# Editing a nanobody against the sulfur carrier protein ThiS

A leucine on a helix of ThiS sits at the heart of this binding site, offering a nanobody both a greasy side chain to lean on and a backbone to hydrogen-bond with. Our target is the sulfur carrier protein ThiS from Oceanospirillaceae.

Target sequence: MRLIINGEPYECRVYPGSLLALLQQLGFLSDDATAFSMRFVVALNQHIISSSRYASTALQEDDCIDVLSVITGG

Starting nanobody: QVQLVESGGGLVQSGDSLRLSCTASGRTSSLTIMGWYRQAPGKRRELVADIFSNGRLNYADSVKGRFTISRDNTKDTVYLQMNSLKPEDTAVYYCNAFDRRTIKFYWGKGTQVTVSS

Co-folded model of the target and the binder:
């Protein structure tokens, strides 16, 4: 499955069944779905997806995923 | 911020083996995916193998059973052991990594593998 992540093509070889699985593959979430020390916001095709919906959000070929880290302090 | 340097490419005959190495330098502590892609002339770049930070491995169907990806204990170097090479494996092989901190994919310059019949 091919996705667009922050504007770059990414070839998923493990077909993530959900946005949750993709975020775990990229290393933004642990296997138990907790965030590492980094806060972030995720958009799928320009629509913000809340963390409660990551597991129920399916991915399709050529979906555009934008991940933005939340910067706190300087 | 992250640089990837491949080595180990060359000209070999069908049935031979090669081992590719990719060493990451710079700020490497946030690399969560490392792997190999390849591109033959006139073809799209295709995945060969990835290794994830959780230890999961993934291979393209065309290389399963012949190629093995592995990672150094330090996680700064990834290897691709390529056995039973075929002429269709001829390509430029690129190291690839994903950095969760910069949210970017990094690519090496590539190393040529040529398998003669």
């Amino acid at each position: 499955m091919r996705l667009i992540i922050n504007g770059e093509p990414y070839e998923c070889r493990v077909y993530p069944g959900s946005l949750l699985a993709l975020l775990q593959q990229l290393g933004f979430l642990s296997d138990d779905a907790t965030a590492f020390s980094m806060r972030f916001v995720v958009a799928l095709n320009q629509h913000i997806i809340s963390s409660s919906r990551y597991a129920s959000t399916a991915l399709q070929e050529d979906d555009c995923i934008d991940v933005l880290s939340v910067i706190t302090g300087g | 911020q992250v640089q990837l340097v491949e080595s180990g490419g060359g000209l070999v005959q069908s049935g031979d083996s090669l081992r590719l190495s990719c060493t990451a330098s710079g700020r490497t502590s946030s690399l969560t995916i490392m792997g190999w892609y390849r591109q033959a002339p006139g073809k799209r770049r295709e995945l060969v193998a990835d290794i994830f930070s959780n230890g999961r491995l993934n291979y393209a169907d065309s290389v399963k059973g012949r190629f093995t990806i592995s990672r150094d204990n330090t996680k700064d170097t990834v290897y691709l052991q390529m056995n039973s090479l075929k002429p269709e494996d001829t390509a430029v092989y690129y190291c690839n990594a994903f950095d969760r901190r910069t949210i970017k994919f990094y690519w090496g310059k590539g190393t040529q593998v040529t398998v003669s019949s």

That leucine is target Leu26, with residues numbered sequentially along each chain rather than by an antibody scheme. Every structure and outcome here comes from computational prediction of the interface, and none is measured. Each variant is built on the current lead, the best design so far, and compared with it.

## Ile33Val/Arg101Phe

The binder's Ile33, in CDR1, rests against target Tyr10 and Leu26, while Arg101 in CDR3 grazes target Met38. Predicted binding goes up sharply, and this variant becomes the lead.

Val33 keeps the Leu26 contact, and Phe101 settles against Met38, a natural partner for an aromatic ring. Elsewhere, binder Tyr37 hydrogen-bonds to the backbone of target Glu11, and binder Tyr59 and Asp61 engage target Arg13 through a hydrogen bond and a salt bridge. Either edit could be responsible.

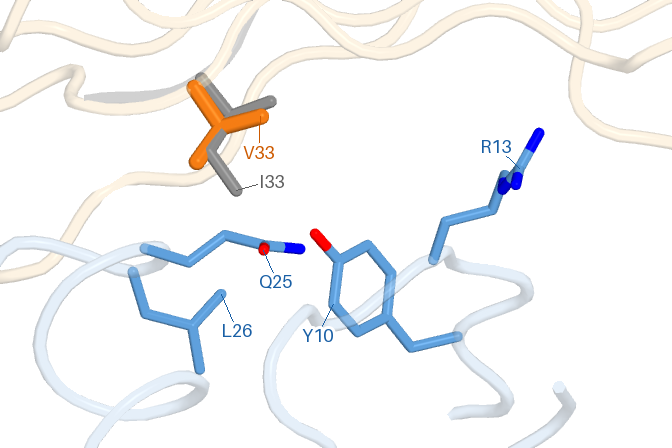
Ile33Val near target Tyr10, Arg13, Gln25 and Leu26, with the old side chain gray, the new one orange and target residues blue. Each close-up shows one of several predicted models, with close polar atoms joined by dashes; the text counts only contacts that most of the models share.

## Val33Ala

Val33 touches target Leu26. With Val33Ala, modelled binding comes out stronger, and the edit is carried forward.

Ala33 makes no lasting contact, but framework Leu47 regains a contact with target Arg13 that the previous variant had lost. Less bulk may let the neighbors settle better, at least in these surroundings.

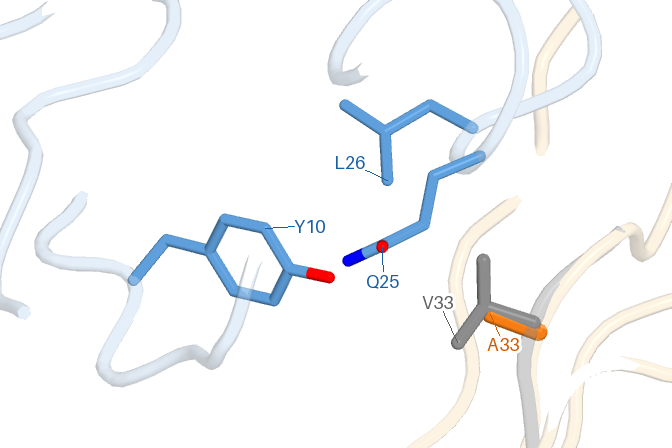
Val33Ala beside target Tyr10, Gln25 and Leu26.

## Ser53Met/Leu57Ile

Neither of these CDR2 residues is in steady contact with ThiS. Predicted binding under Ser53Met/Leu57Ile is badly impaired, so the lead stands.

Met53 reaches target Phe36, but binder Tyr37, Leu47 and Phe101 lose their holds on target Glu11, Cys12 and Met38, respectively. The pose may have shifted, though neither edit can be singled out.

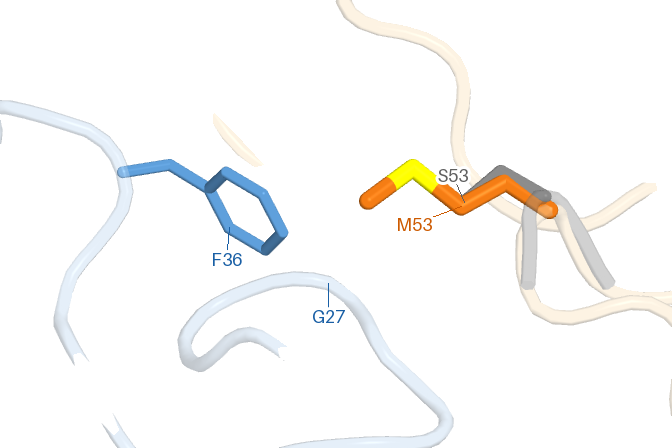
Ser53Met with target Gly27 and Phe36.

## Thr32Asn/Tyr59Asp/Phe101Leu

Thr32 in CDR1 hydrogen-bonds to the backbone of target Leu26 and touches Gly27. The binder's Tyr59 brushes target Arg13, and Phe101 lies against target Met38. Next to the current lead, this variant is predicted to bind far worse.

Asn32 bonds to the backbones of target Gln25 and Leu26, but Leu101 lets go of Met38, and binder Asn58 loses its bond to the Arg13 backbone. Those losses plausibly outweigh the gain.

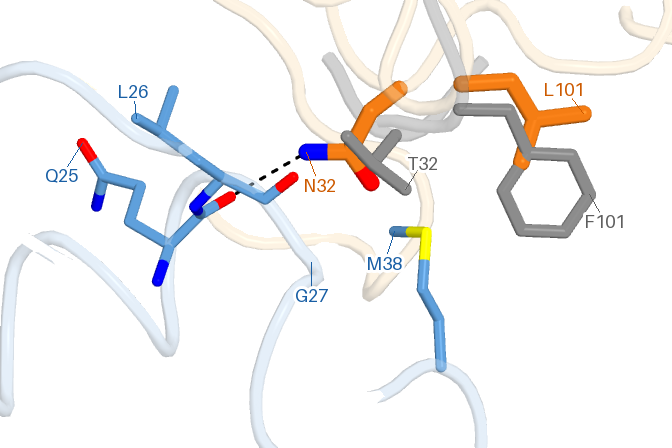
Thr32Asn and Phe101Leu with target Gln25, Leu26, Gly27 and Met38.

## Phe52Ser

Phe52 in CDR2 leans on target Gln25. With serine here, computed binding goes down steeply.

Ser52 still touches Gln25, and binder Asp50 and Arg56 gain hydrogen bonds to target Tyr10 and Gln24, while Leu47 leaves target Cys12. The new bonds probably cannot make up for the lost nonpolar bulk.

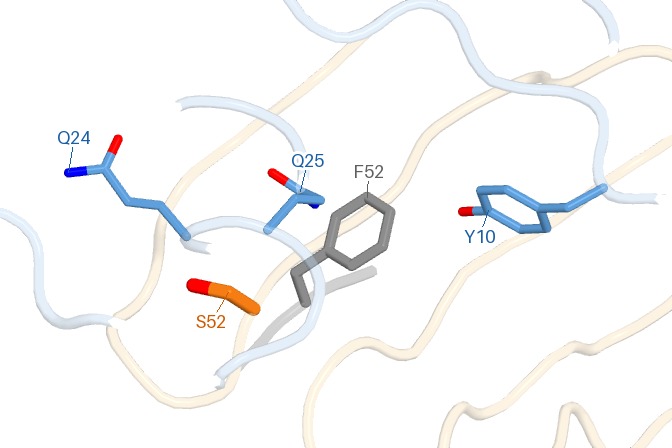
Phe52Ser near target Tyr10, Gln24 and Gln25.

## Phe52Leu

The same ring against target Gln25 now becomes a smaller hydrophobic side chain. With Phe52Leu, predicted binding comes out much weaker than for the lead.

The complex has no reliable modelled arrangement, so there are no contacts to read. Leucine may leave a gap that the present neighbors cannot fill.

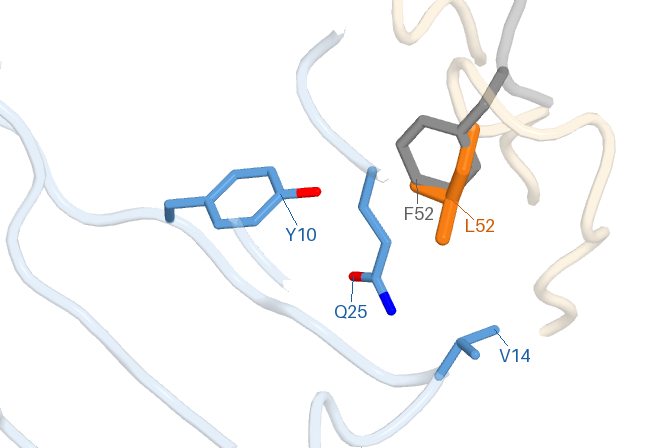
Phe52Leu near target Tyr10, Val14 and Gln25.

## Thr32Ser/Phe52Leu

Thr32 holds the backbone of target Leu26, and Phe52 meets target Gln25. Modelled binding is severely impaired.

The nanobody's placement is again uncertain. Phe52Leu does this by itself, so we learn only that Ser32 does not rescue it.

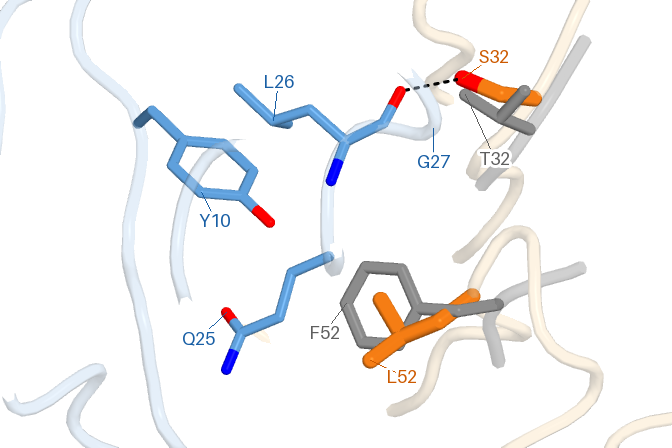
Thr32Ser and Phe52Leu with target Tyr10, Gln25, Leu26 and Gly27.

## Phe98Leu/Arg100Leu

In CDR3, Phe98 nestles against target Leu26 and Phe28, while Arg100 hydrogen-bonds to the backbone of target Gly27 and lies along Phe36. This variant is expected to bind far worse than the lead.

No trustworthy pose emerges. Leucine offers neither a broad ring nor a side-chain hydrogen bond, and either loss could matter.

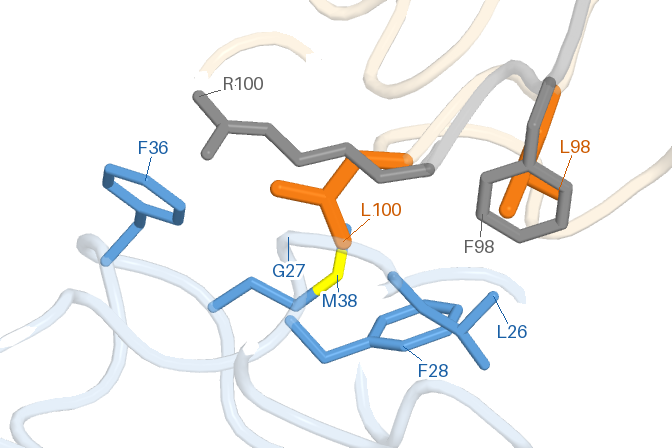
Phe98Leu and Arg100Leu with target Leu26, Gly27, Phe28, Phe36 and Met38.

## Phe52Asp/Ile103Asn

Phe52 contacts target Gln25, and Ile103 in CDR3 tucks against target Asn6, Phe28 and Val67. Predicted binding drops a long way.

The docking is unresolved. Both edits put polar groups where nonpolar ones met the target, which is probably costly.

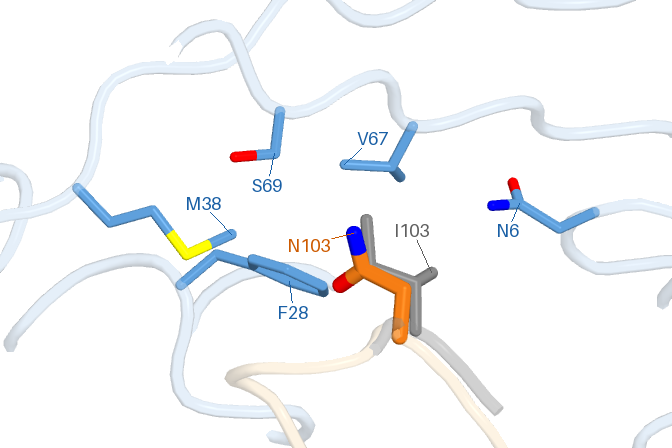
Ile103Asn, laid onto the earlier design's pose, with target Asn6, Phe28, Met38, Val67 and Ser69.

## Arg100Gln

Arg100 spans the backbone of target Gly27 and the ring of Phe36. With Arg100Gln, computed binding comes out far weaker.

The model finds no dependable fit. Glutamine can donate hydrogen bonds, so arginine's reach or charge may be what is missing.

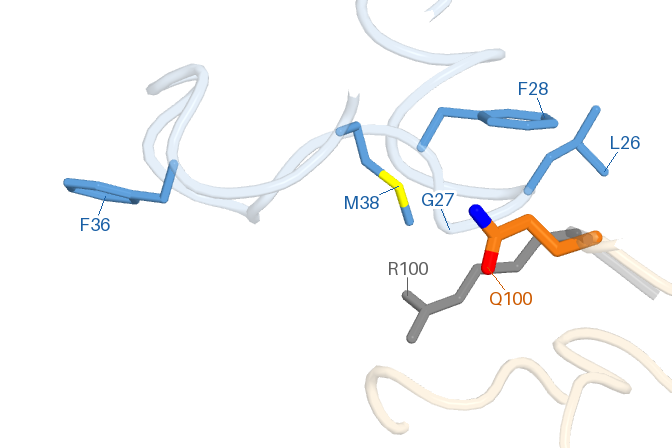
Arg100Gln with target Leu26, Gly27, Phe28, Phe36 and Met38.

## Lys104Ala

Lys104 in CDR3 only skims target Glu8. Predicted binding under Lys104Ala is greatly impaired.

The pose becomes uncertain, which so light a contact does not explain. Lost charge attraction or an altered loop shape is possible.

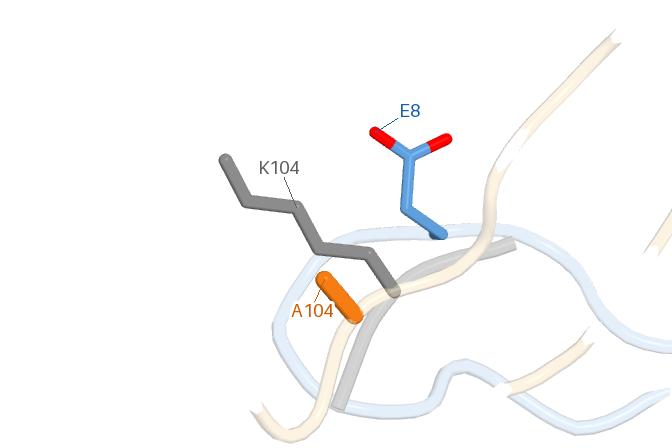
Lys104Ala beside target Glu8.

## Phe52Glu/Arg100Tyr

These edits replace the binder's ring at target Gln25 and its arginine at target Gly27 and Phe36. Next to the lead, the variant binds much worse in the prediction.

No convincing complex forms, and the two edits cannot be separated here.

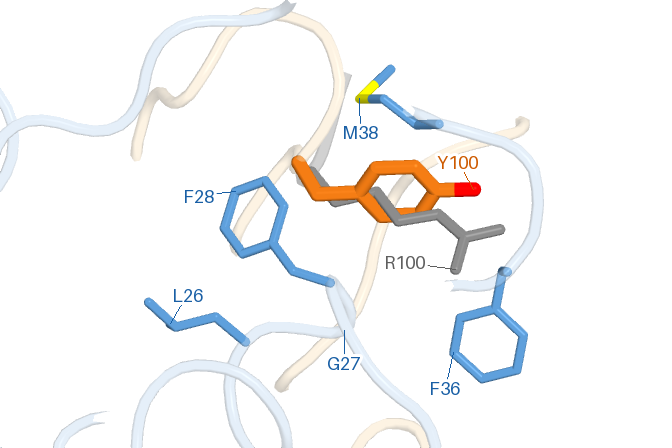
Arg100Tyr with target Leu26, Gly27, Phe28, Phe36 and Met38.

## Arg100Tyr

This time only Arg100, the partner of target Gly27 and Phe36, changes. Modelled binding falls heavily.

The placement is unreliable, so this edit alone could account for the previous result. A rigid ring apparently cannot stand in for a flexible, charged chain.

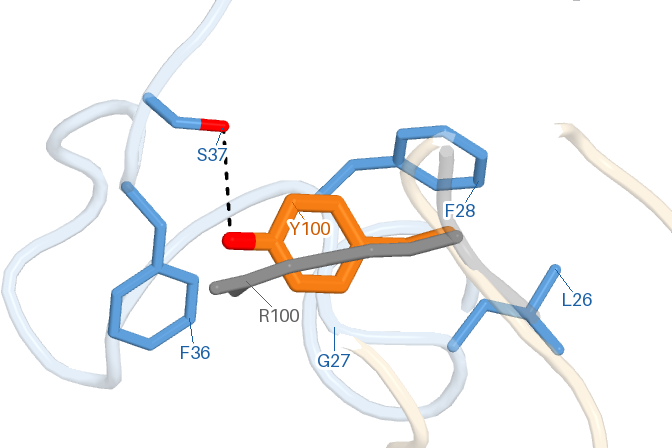
Arg100Tyr with target Leu26, Gly27, Phe28, Phe36 and Ser37.

## Arg100Asn

A short amide takes over from the arginine at target Gly27 and Phe36. With Arg100Asn, predicted binding comes out much weaker.

Asn100 keeps the Gly27 hydrogen bond and touches target Phe28, but misses Phe36. Binder Tyr37 and Leu47 also lose their contacts with target Glu11 and Cys12. The Gly27 bond alone seems insufficient.

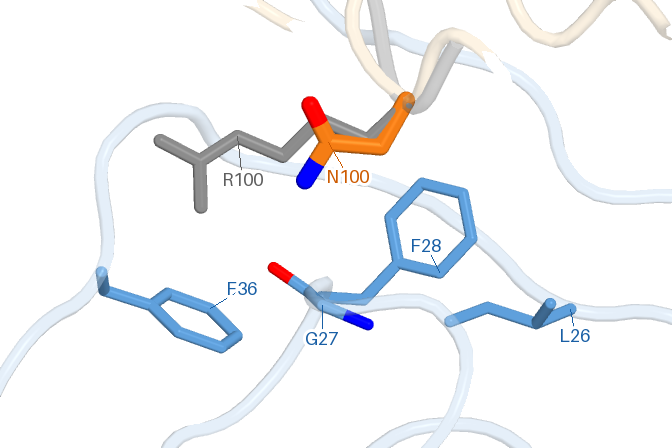
Arg100Asn with target Leu26, Gly27, Phe28 and Phe36.

## Ala33Val/Phe52Leu/Ser53Met

The binder's Ala33 and Ser53 have no steady partners, while Phe52 rests on target Gln25. Predicted binding is improved, and all three edits enter the lead.

Leu52 retains Gln25, Val33 brushes target Tyr10, Gln25 and Leu26, and Met53 grazes target Gly27 and Phe36. Binder Asn54 gains a contact with target Asp31, though Asn58 loses its bond to the Arg13 backbone.

Each of these residues has appeared in a less favored design. Perhaps the larger side chains at 33 and 53 compensate for the smaller one at 52, but the credit belongs to the combination.

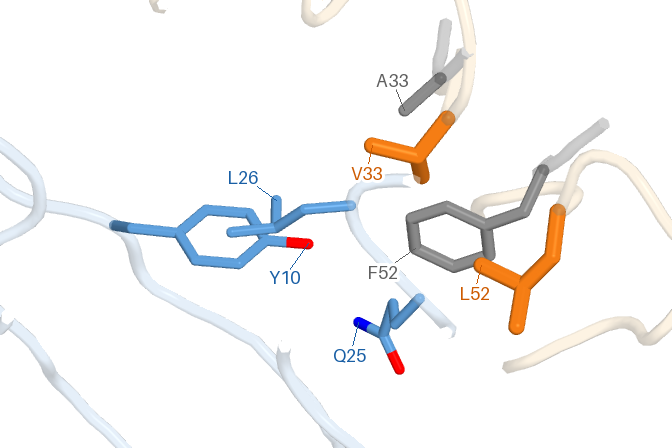
Phe52Leu and Ala33Val with target Tyr10, Gln25 and Leu26.

## Ser29Asp/Ser30Gly

Neither CDR1 serine holds onto the target. This variant is predicted to bind about as well as the lead, which stays in place.

The new residues also remain clear of ThiS, probably explaining the tolerance. Binder Arg100 loses a contact with target Phe28, and Phe105 a backbone bond to target Glu8, at little apparent cost.

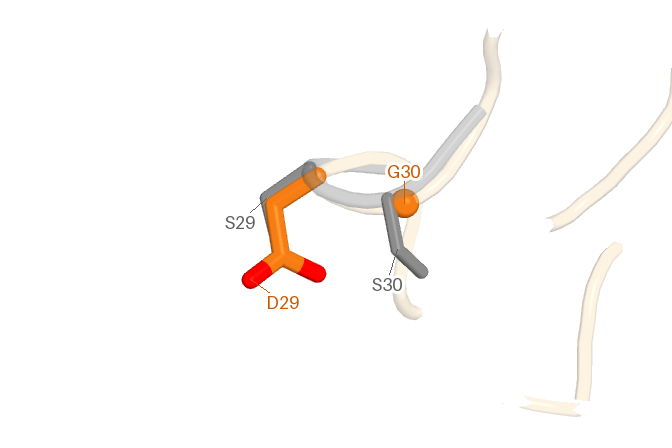
Ser29Asp and Ser30Gly, with no target residue close enough to be drawn.

## Arg56Pro

Arg56 in CDR2 lies against target Tyr15 and hydrogen-bonds to its backbone. Computed binding goes down sharply, and the edit is dropped.

Pro56 makes no lasting contact, and binder Asn54 and Leu47 slip off target Asp31 and Cys12. Proline cannot donate a hydrogen bond and may also distort the loop.

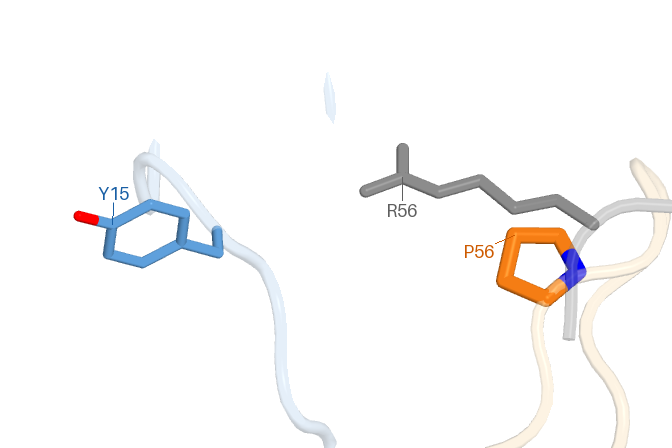
Arg56Pro beside target Tyr15.

## What ThiS wants from a binder

The best design overall carries Ile33Val/Phe52Leu/Ser53Met/Arg101Phe. Its modelled interface is confident, and it is predicted to bind far better than the starting nanobody.

Final sequence: QVQLVESGGGLVQSGDSLRLSCTASGRTSSLTVMGWYRQAPGKRRELVADILMNGRLNYADSVKGRFTISRDNTKDTVYLQMNSLKPEDTAVYYCNAFDRFTIKFYWGKGTQVTVSS

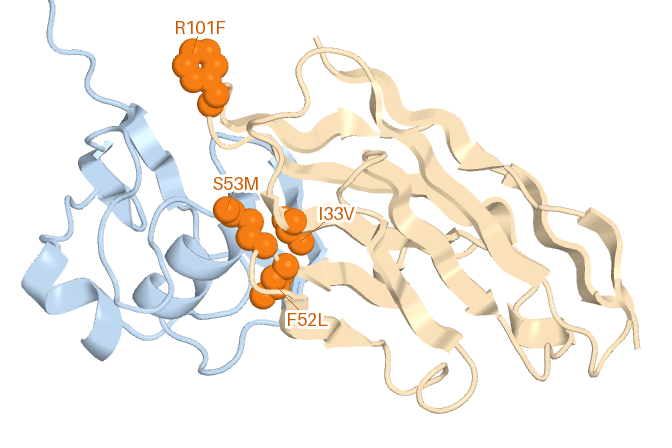
The final complex, with the target pale blue, the binder pale orange and side chains that differ from the start as orange spheres.

The predictions favor hydrophobic CDR3 side chains, Phe98, Ile103 and Phe105, over the target surface formed by Tyr10, Leu26, Phe28 and Val67, although none was changed alone. Beside them, binder Thr32 and Arg100 bond to the backbones of target Leu26 and Gly27. Position 100 favors arginine, whose long chain also reaches target Phe28 and Phe36.

Around target Gln25, the models prefer a nonpolar residue at binder position 52, matched to its neighbors: phenylalanine with Ala33, or leucine with Val33 and Met53. Polar contacts complete the site, pairing binder Tyr37 with target Glu11, Asn54 with target Asp31, Arg56 with target Tyr15, and Tyr59 and Asp61 with target Arg13.

The predictions argue against replacing the binder's Arg100, putting polar residues at 52 or proline at 56, and trimming Lys104 to alanine. Positions 29 and 30 appear more forgiving.